Side-chain requirements of a minibinder against a SmpA/OmlA domain lipoprotein

The surface covered by the binder consisted mainly of two loops, each mixing hydrophobic side chains with aspartate and glycine, on a lipoprotein SmpA/OmlA domain-containing protein from Bacteroidota. All structures and outcomes described here were computed, and none was measured.

The target had the sequence: MAKFLNSALLILTLYSCQTHQMFDKKKWAEVGDLMTFPKRKSMVDDLTKNIPLKGKSYQDIISLLGQPQHSLDSTMNIGYKIDEDYGNDIDPIYTQTLLLHFDKDSTVNSFEVKEWKK

The starting minibinder, 77 residues long, had the sequence: SMIYLAAFFIKVHISIIENEDDPEKQKENLLLLKRLLKYLERGLEHGEYDFEPGDKEMAKEAIKETKESIKELEAAQ

Co-folded model of the target and the binder:
Amino acid sequence: MAKFLNSALLILTLYSCQTHQMFDKKKWAEVGDLMTFPKRKSMVDDLTKNIPLKGKSYQDIISLLGQPQHSLDSTMNIGYKIDEDYGNDIDPIYTQTLLLHFDKDSTVNSFEVKEWKK
Amino acid sequence: SMIYLAAFFIKVHISIIENEDDPEKQKENLLLLKRLLKYLERGLEHGEYDFEPGDKEMAKEAIKETKESIKELEAAQ
């Protein structure tokens, strides 16, 4: 009985870790040995649906999410890398990025999760 | 800095390749090393990463040394 319960709990825990996680600033900041962000994909849904990003200042976003991978540009956007797939290539064949757009008051007025495929 | 971390991981992967006897695993790790090289090159080219004073020179040196290491590792295969 106890061994079967422990095995079932382990399987459920592993499954939960692969699907959706609550946003955690510390895990969001973790960097893998290939300079990727291994935890971001699992928590981006929680971040975009349950944390009020719209209306935050640029400073509040940096405090929450850390330094962006795409610095603020002339279109008033910043980007956080979420996911990359290289297949068997040196360059990515798929990317997923959280884009945050700022208005003239340096306040987030929109955001999107953008995908790119080769 | 992210440049320092990338340079550290490059050294780790070079060491893994140098101590690996299986040619298929060497080839896989060499691919990962080339991806890290691209990370450094993108950082310098696009300014995509937060650079501190000295990071650009560190990245340039790391790129040069990594290219030389890749050449030597490929020649040994």
């Amino acid at each position: 009985m106890a061994k079967f319960l422990n095995s079932a709990l382990l399987i459920l825990t592993l499954y939960s870790c692969q699907t959706h996680q609550m946003f955690d600033k510390k895990k969001w900041a973790e960097v893998g040995d290939l300079m990727t962000f291994p935890k971001r994909k699992s928590m981006v849904d929680d971040l975009t649906k349950n944390i009020p990003l719209k209306g935050k200042s640029y400073q509040d976003i940096i405090s929450l999410l850390g330094q962006p991978q795409h610095s603020l540009d002339s279109t008033m956007n910043i980007g956080y890398k979420i996911d990359e797939d290289y297949g068997n290539d040196i360059d990515p064949i798929y990317t997923q990025t959280l884009l945050l757009h700022f208005d003239k008051d340096s306040t987030v007025n929109s955001f999107e999760v953008k995908e790119w495929k080769k | 800095s992210m440049i320092y971390l990338a340079a550290f991981f490059i050294k780790v992967h070079i060491s893994i390749i140098e101590n690996e006897d299986d040619p298929e695993k060497q080839k896989e790790n060499l691919l990962l090393l080339k991806r890290l090289l691209k990370y450094l090159e993108r950082g310098l080219e696009h300014g995509e990463y937060d650079f501190e004073p000295g990071d650009k020179e560190m990245a340039k040196e790391a790129i040069k040394e990594t290219k030389e290491s890749i050449k030597e590792l490929e020649a040994a295969q």

Helix 1 of the binder lay against the target loop running from Val31 to Met35, while helix 2 reached both that loop and the one from Tyr86 to Asp91. Each variant was made from, and compared with, the best design so far, termed the reference.

The Y39I mutation replaced a helix 2 tyrosine that rested against target Met35. It was predicted to make a worse binder. No reliable pose emerged, but in this background the large ring may have provided cover for the methionine that isoleucine could not.

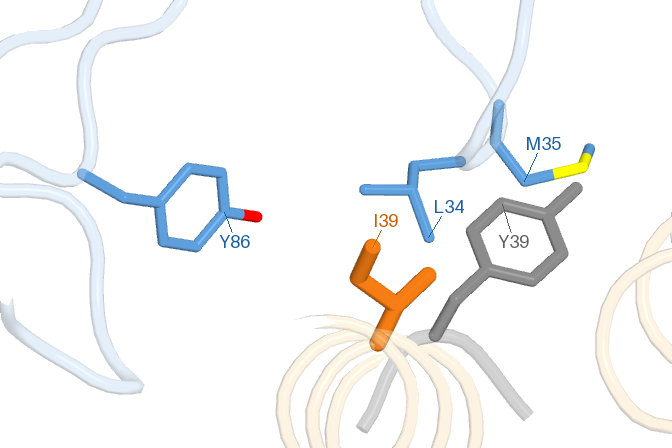
Y39I is shown near target Leu34, Met35 and Tyr86, with the old side chain gray, the new one orange and target residues blue. Only one of the repeated predictions is pictured each time, with dashes for its possible hydrogen bonds; some don't hold up in repeat predictions, and the text doesn't count them.

R35W exchanged a helix 2 arginine that contacted target Tyr86 and Ile90 and hydrogen-bonded to the backbone of Gly87 and Asp89. The modelled binder held on far more loosely than the reference, and its placement was uncertain. Tryptophan probably could not reproduce the spread of hydrogen bonds that a guanidinium group offers to backbone carbonyls.

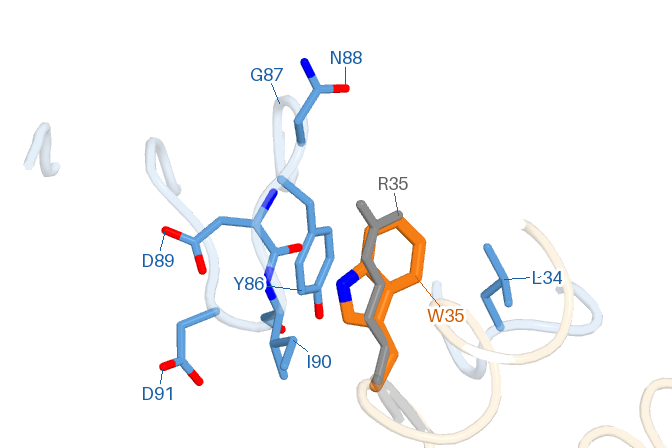
R35W is overlaid on the reference pose beside target Tyr86, Gly87, Asp89 and Ile90.

Further along helix 2, R42V replaced the arginine that formed a salt bridge with target Asp91. The computed effect on binding was strongly detrimental. The complex was poorly defined, plausibly because a short, neutral valine could not pair with the carboxylate.

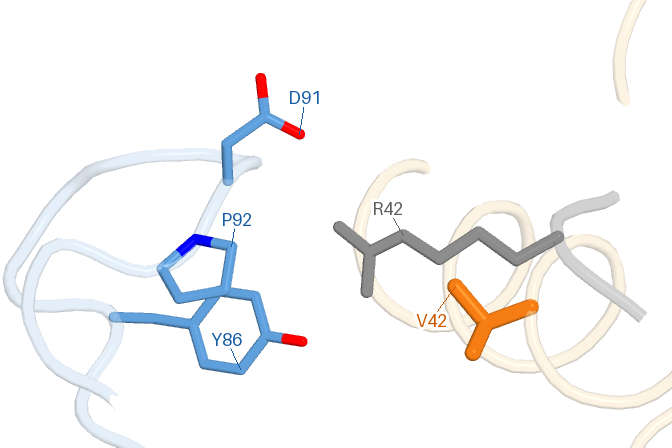
R42V appears with target Tyr86, Asp91 and Pro92.

On helix 1, A6I enlarged an alanine that touched target Met35. This variant was predicted to bind much worse. It had no dependable pose, and the branched side chain may have crowded a space that accommodated a methyl group.

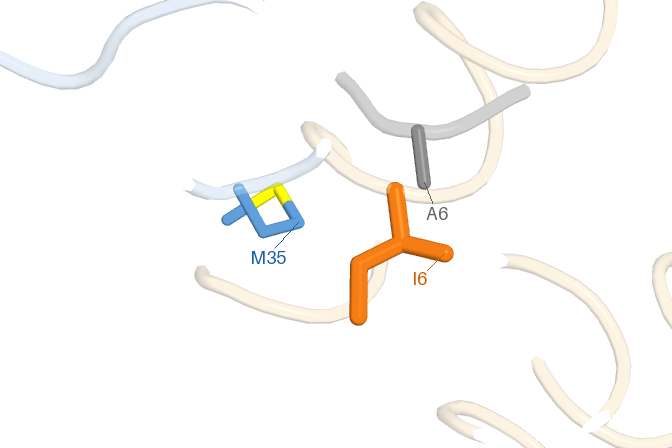
A6I is shown beside target Met35.

F9R put arginine in place of a helix 1 phenylalanine lying across target Gly32, Asp33 and Met35. The prediction was a far worse binder, with no settled position on the target. Any attraction to the aspartate apparently failed to compensate for losing a flat, nonpolar ring.

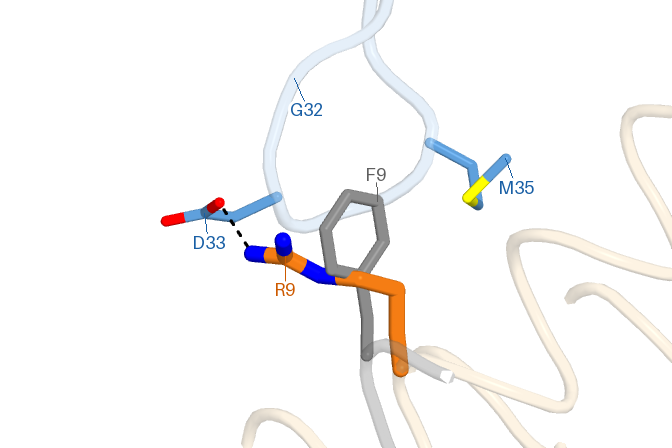
F9R is drawn with target Gly32, Asp33 and Met35.

Y39L substituted leucine for the helix 2 tyrosine adjoining target Met35. Afterwards, the binder was expected to hold on much more loosely than the reference. Its contacts could not be assigned, but like isoleucine, leucine seemed unable to stand in for the ring in these surroundings.

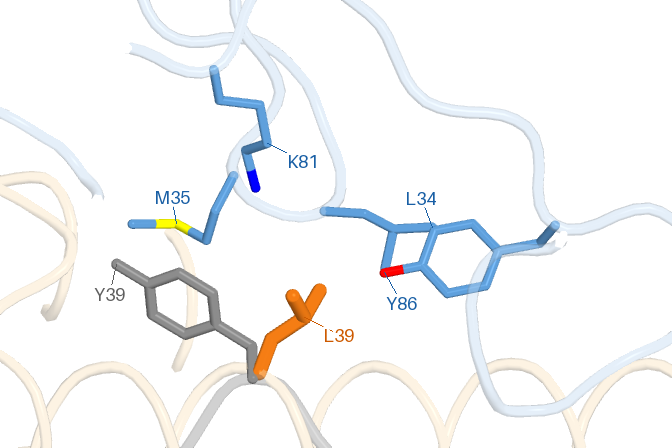
Y39L appears among target Leu34, Met35, Lys81 and Tyr86.

L5M altered a helix 1 leucine that sat against target Val31 and Met35. Its predicted effect on binding was detrimental, and the pose became uncertain. Methionine is also hydrophobic, so the cost may have come from its different shape and greater flexibility.

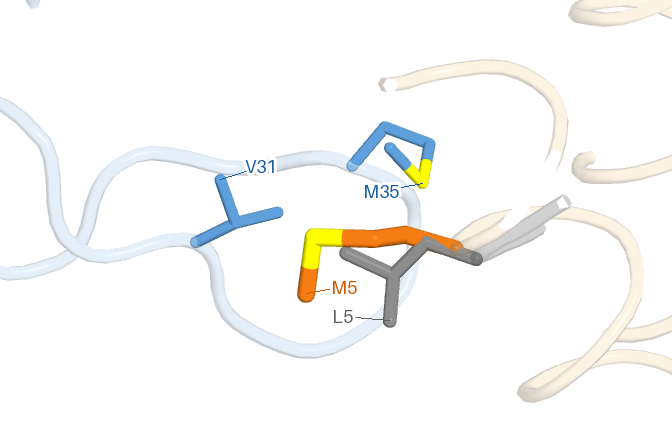
L5M is shown with target Val31 and Met35.

In the binder loop after helix 2, E48P replaced a glutamate that only grazed target Gln69 and Lys81. The variant was computed to bind far worse and could not be placed reliably. With so little contact to lose, the likelier cause was the restriction that proline imposes on the backbone.

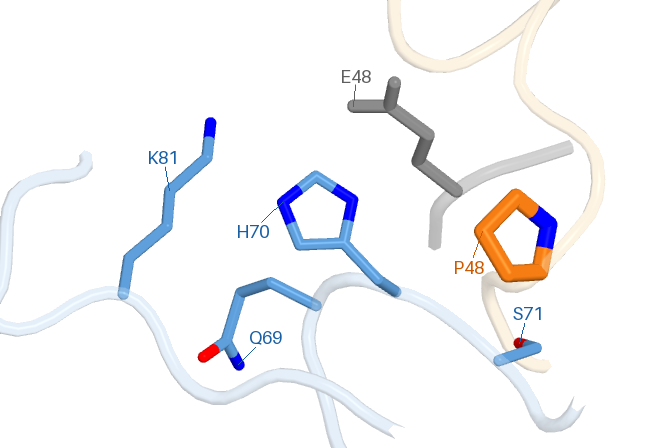
E48P is overlaid on the reference pose near target Gln69, His70 and Lys81.

E48L changed the same glutamate, at the fringe of target Gln69 and Lys81, to leucine. This made for a better predicted binder, which became the reference. Leu48 had no persistent target contact, but the pose shifted. Binder Tyr4 met target Val31 and Met35, and binder Phe8 met target Asp33, while binder Met2 and Ala6 lost their contacts. The benefit was presumably indirect, since the leucine's own contacts did not explain it.

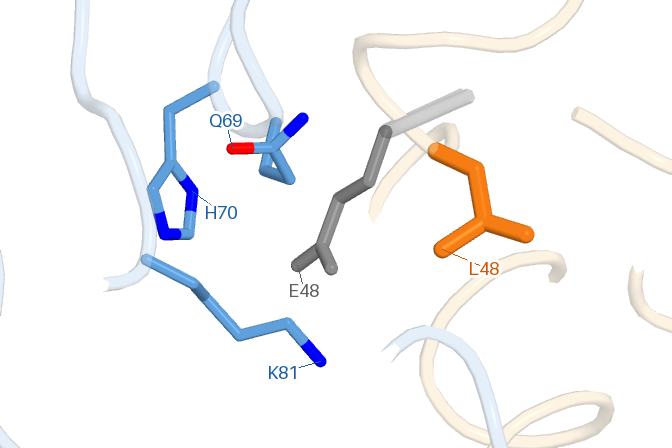
E48L is drawn with target Gln69, His70 and Lys81.

Y4R replaced the helix 1 tyrosine now resting on target Val31 and Met35. The binder was predicted to hold on far more loosely than the new reference. No clear pose resulted, perhaps because a charged group was poorly suited to these nonpolar partners.

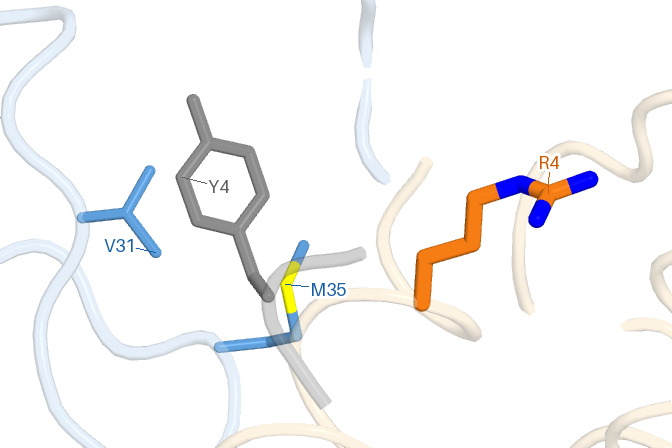
Y4R is superimposed on the reference pose beside target Val31 and Met35.

R35Y introduced tyrosine at the helix 2 arginine, which now touched target Leu34 as well as Tyr86 and Ile90 and retained its hydrogen bonds to the Gly87 and Asp89 backbone. The modelled effect was severely detrimental, leaving the complex ill defined. Together with R35W, this suggested that aromatic bulk could not replace the reach and hydrogen bonding of arginine.

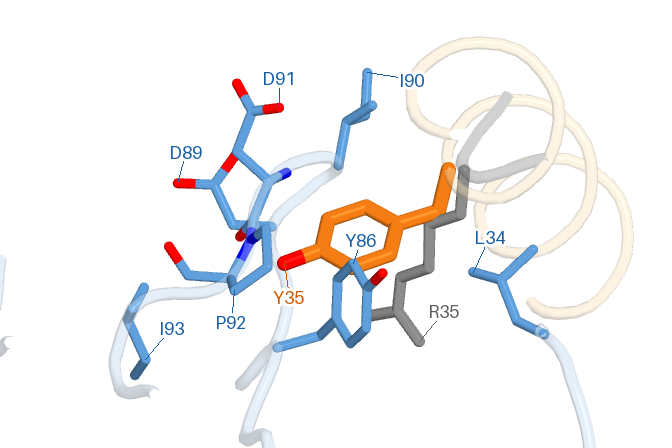
R35Y is overlaid on the reference pose with target Leu34, Tyr86, Asp89 and Ile90.

Y49Q exchanged a binder loop tyrosine that leaned on target Gln69 and His70, outside the main site. The variant was expected to bind much worse, and its orientation was unresolved. The ring may have supported either this peripheral contact or the shape of the binder's own loop.

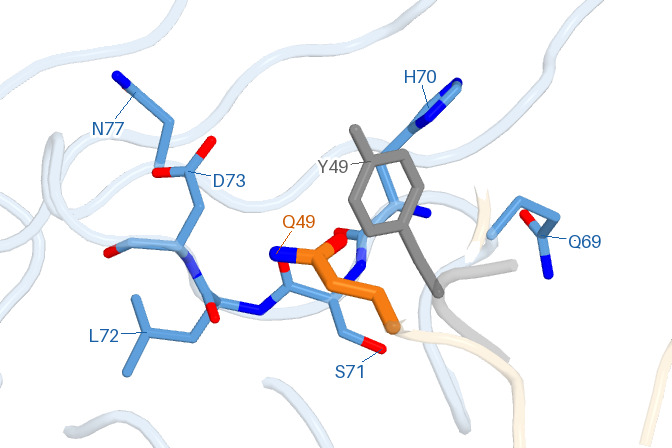
Y49Q is superimposed on the reference pose near target Gln69, His70 and Ser71.

L36W enlarged a helix 2 leucine that contacted target Leu34. It made for a better binder in the prediction and joined E48L in the reference. Trp36 spread across target Asp33, Leu34 and Met35 and hydrogen-bonded to Asp33. The pose moved again, returning binder Met2 to target Met35 and binder Phe9 to target Gly32 and Asp33, while binder Tyr4 and Phe8 lost their contacts. The indole probably suited this mixed loop by combining a broad nonpolar face with an NH donor.

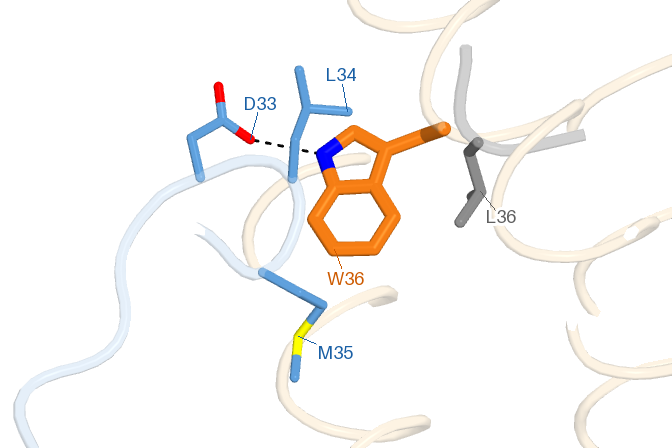
L36W appears with target Asp33, Leu34 and Met35.

One helical turn earlier, L32R replaced a binder leucine that brushed target Asp33 and Leu34. The computed hold on the target was far looser than that of the reference. Arginine made the same marginal contacts, which left the result unexplained, although a charge beside nonpolar packing may have been costly.

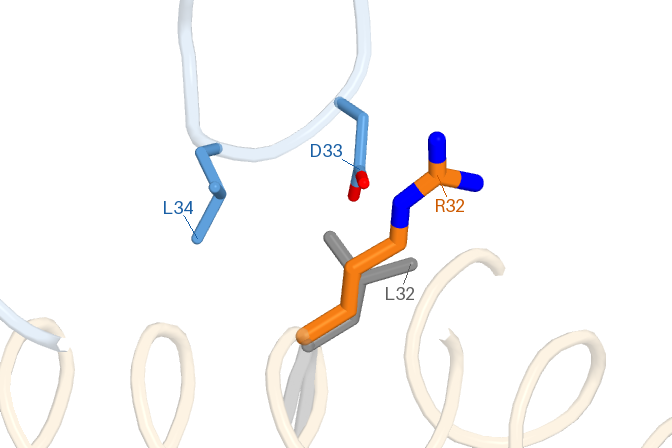
L32R is shown beside target Asp33 and Leu34.

L31N changed the helix 2 leucine that lay against target Asn88. The predicted effect was strongly detrimental, and no trustworthy pose remained. Asparagine offers less nonpolar surface and is a poorer helix former, and either property could have contributed.

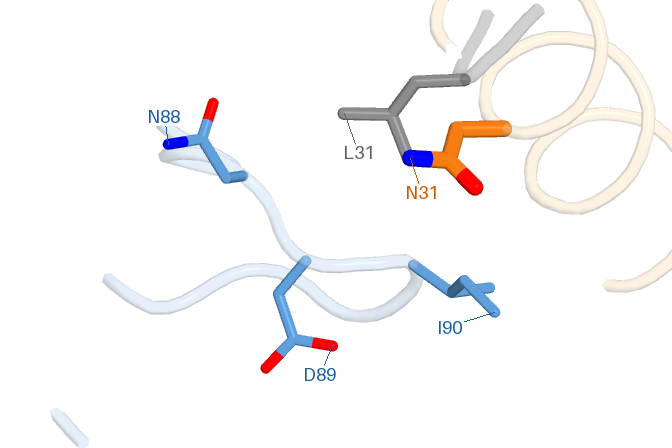
L31N is drawn with target Asn88, Asp89 and Ile90.

W36S put serine in place of the helix 2 tryptophan that covered target Asp33, Leu34 and Met35 and hydrogen-bonded to the aspartate. This variant was modelled as binding far worse, with no well-defined interface. Serine can donate a hydrogen bond, but probably lacked both the reach and the surface of the indole.

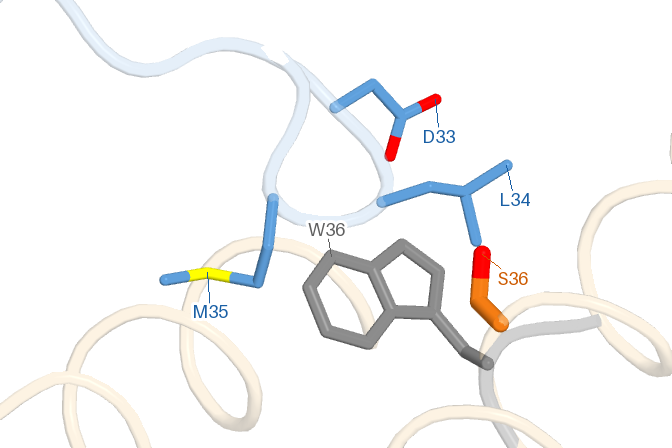
W36S is overlaid on the reference pose beside target Asp33, Leu34 and Met35.

W36I exchanged the same tryptophan, spanning target Asp33 to Met35, for isoleucine. It was predicted to make a much worse binder. The pose was again doubtful, and the outcome suggested that hydrophobic character alone could not match the larger, hydrogen-bonding ring.

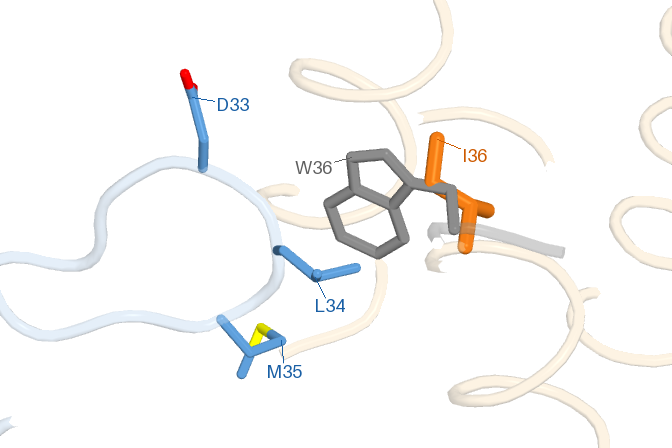
W36I appears beside target Asp33, Leu34 and Met35.

Y39I was then applied to the reference carrying E48L/L36W, in which binder Tyr39 still adjoined target Met35. The binder was predicted to hold on more tightly than the reference, and the mutation was retained. Ile39 settled against target Leu34, as did binder Leu32, while binder Leu5 lost contact with target Met35. The same mutation had been unfavorable in the starting design. Possibly Trp36 now covered target Met35 and freed position 39 to fit against Leu34, although a contribution from E48L could not be excluded.

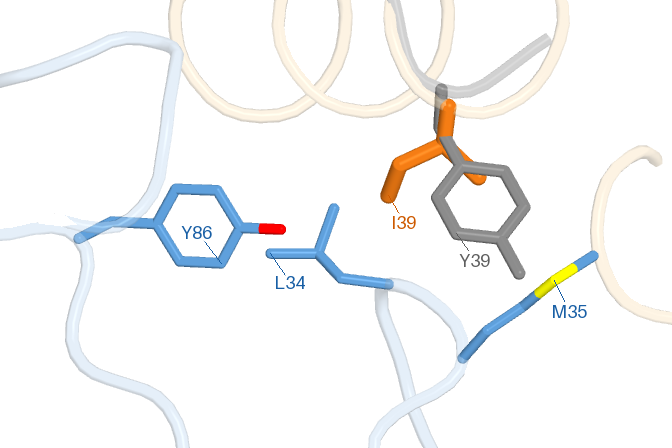
Y39I is drawn with target Leu34, Met35 and Tyr86.

W36L restored the original helix 2 leucine in place of the tryptophan that bonded to target Asp33 and lay along Asp33, Leu34 and Met35. The computed effect was strongly detrimental, and the binder could no longer be positioned with confidence. The design containing Ile39 thus appeared to depend on the neighboring indole.

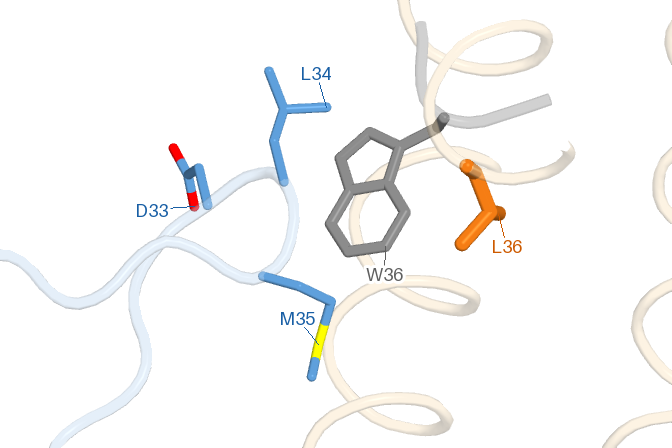
W36L is shown with target Asp33, Leu34 and Met35.

The best design overall was L36W/Y39I/E48L, which had a confidently modelled interface and was predicted to bind far better than the start. Its sequence was: SMIYLAAFFIKVHISIIENEDDPEKQKENLLLLKRWLKILERGLEHGLYDFEPGDKEMAKEAIKETKESIKELEAAQ

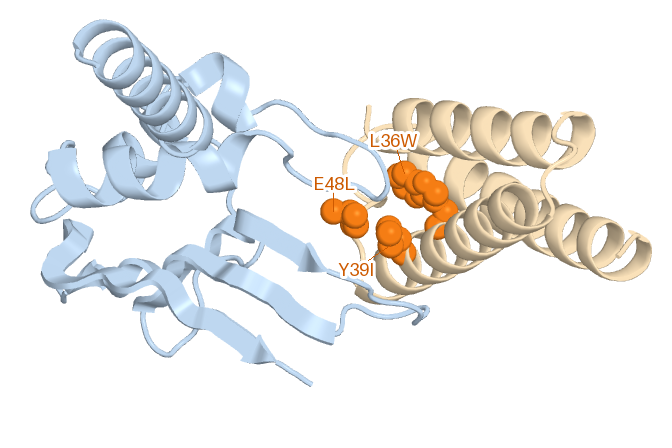
The whole complex is shown with the target pale blue, the binder pale orange and the L36W/Y39I/E48L side chains as orange spheres.

Taken together, the predictions favored a binder whose helix 2 engaged both target loops. At the Tyr86 to Asp91 loop, they favored arginine at binder position 35 for hydrogen bonds to the backbone, arginine at 42 for a salt bridge with target Asp91, and leucine at 31 against target Asn88. At the Val31 to Met35 loop, they favored tryptophan at binder position 36, supported by nonpolar Leu5, Phe9 and Leu32, with isoleucine at 39 preferred only where that tryptophan was present. Binder Met2, His13, Lys34 and Lys38 also contacted the target in the best design, but were never varied. In the binder loop, leucine was preferred at 48 and tyrosine at 49.

The predictions disfavored aromatic replacements for binder Arg35, smaller residues in place of Trp36, valine at 42, asparagine at 31 and proline at 48. In the backgrounds tested, they also argued against added bulk at binder position 6 and against arginine at 4, 9 or 32, even where a target aspartate lay nearby.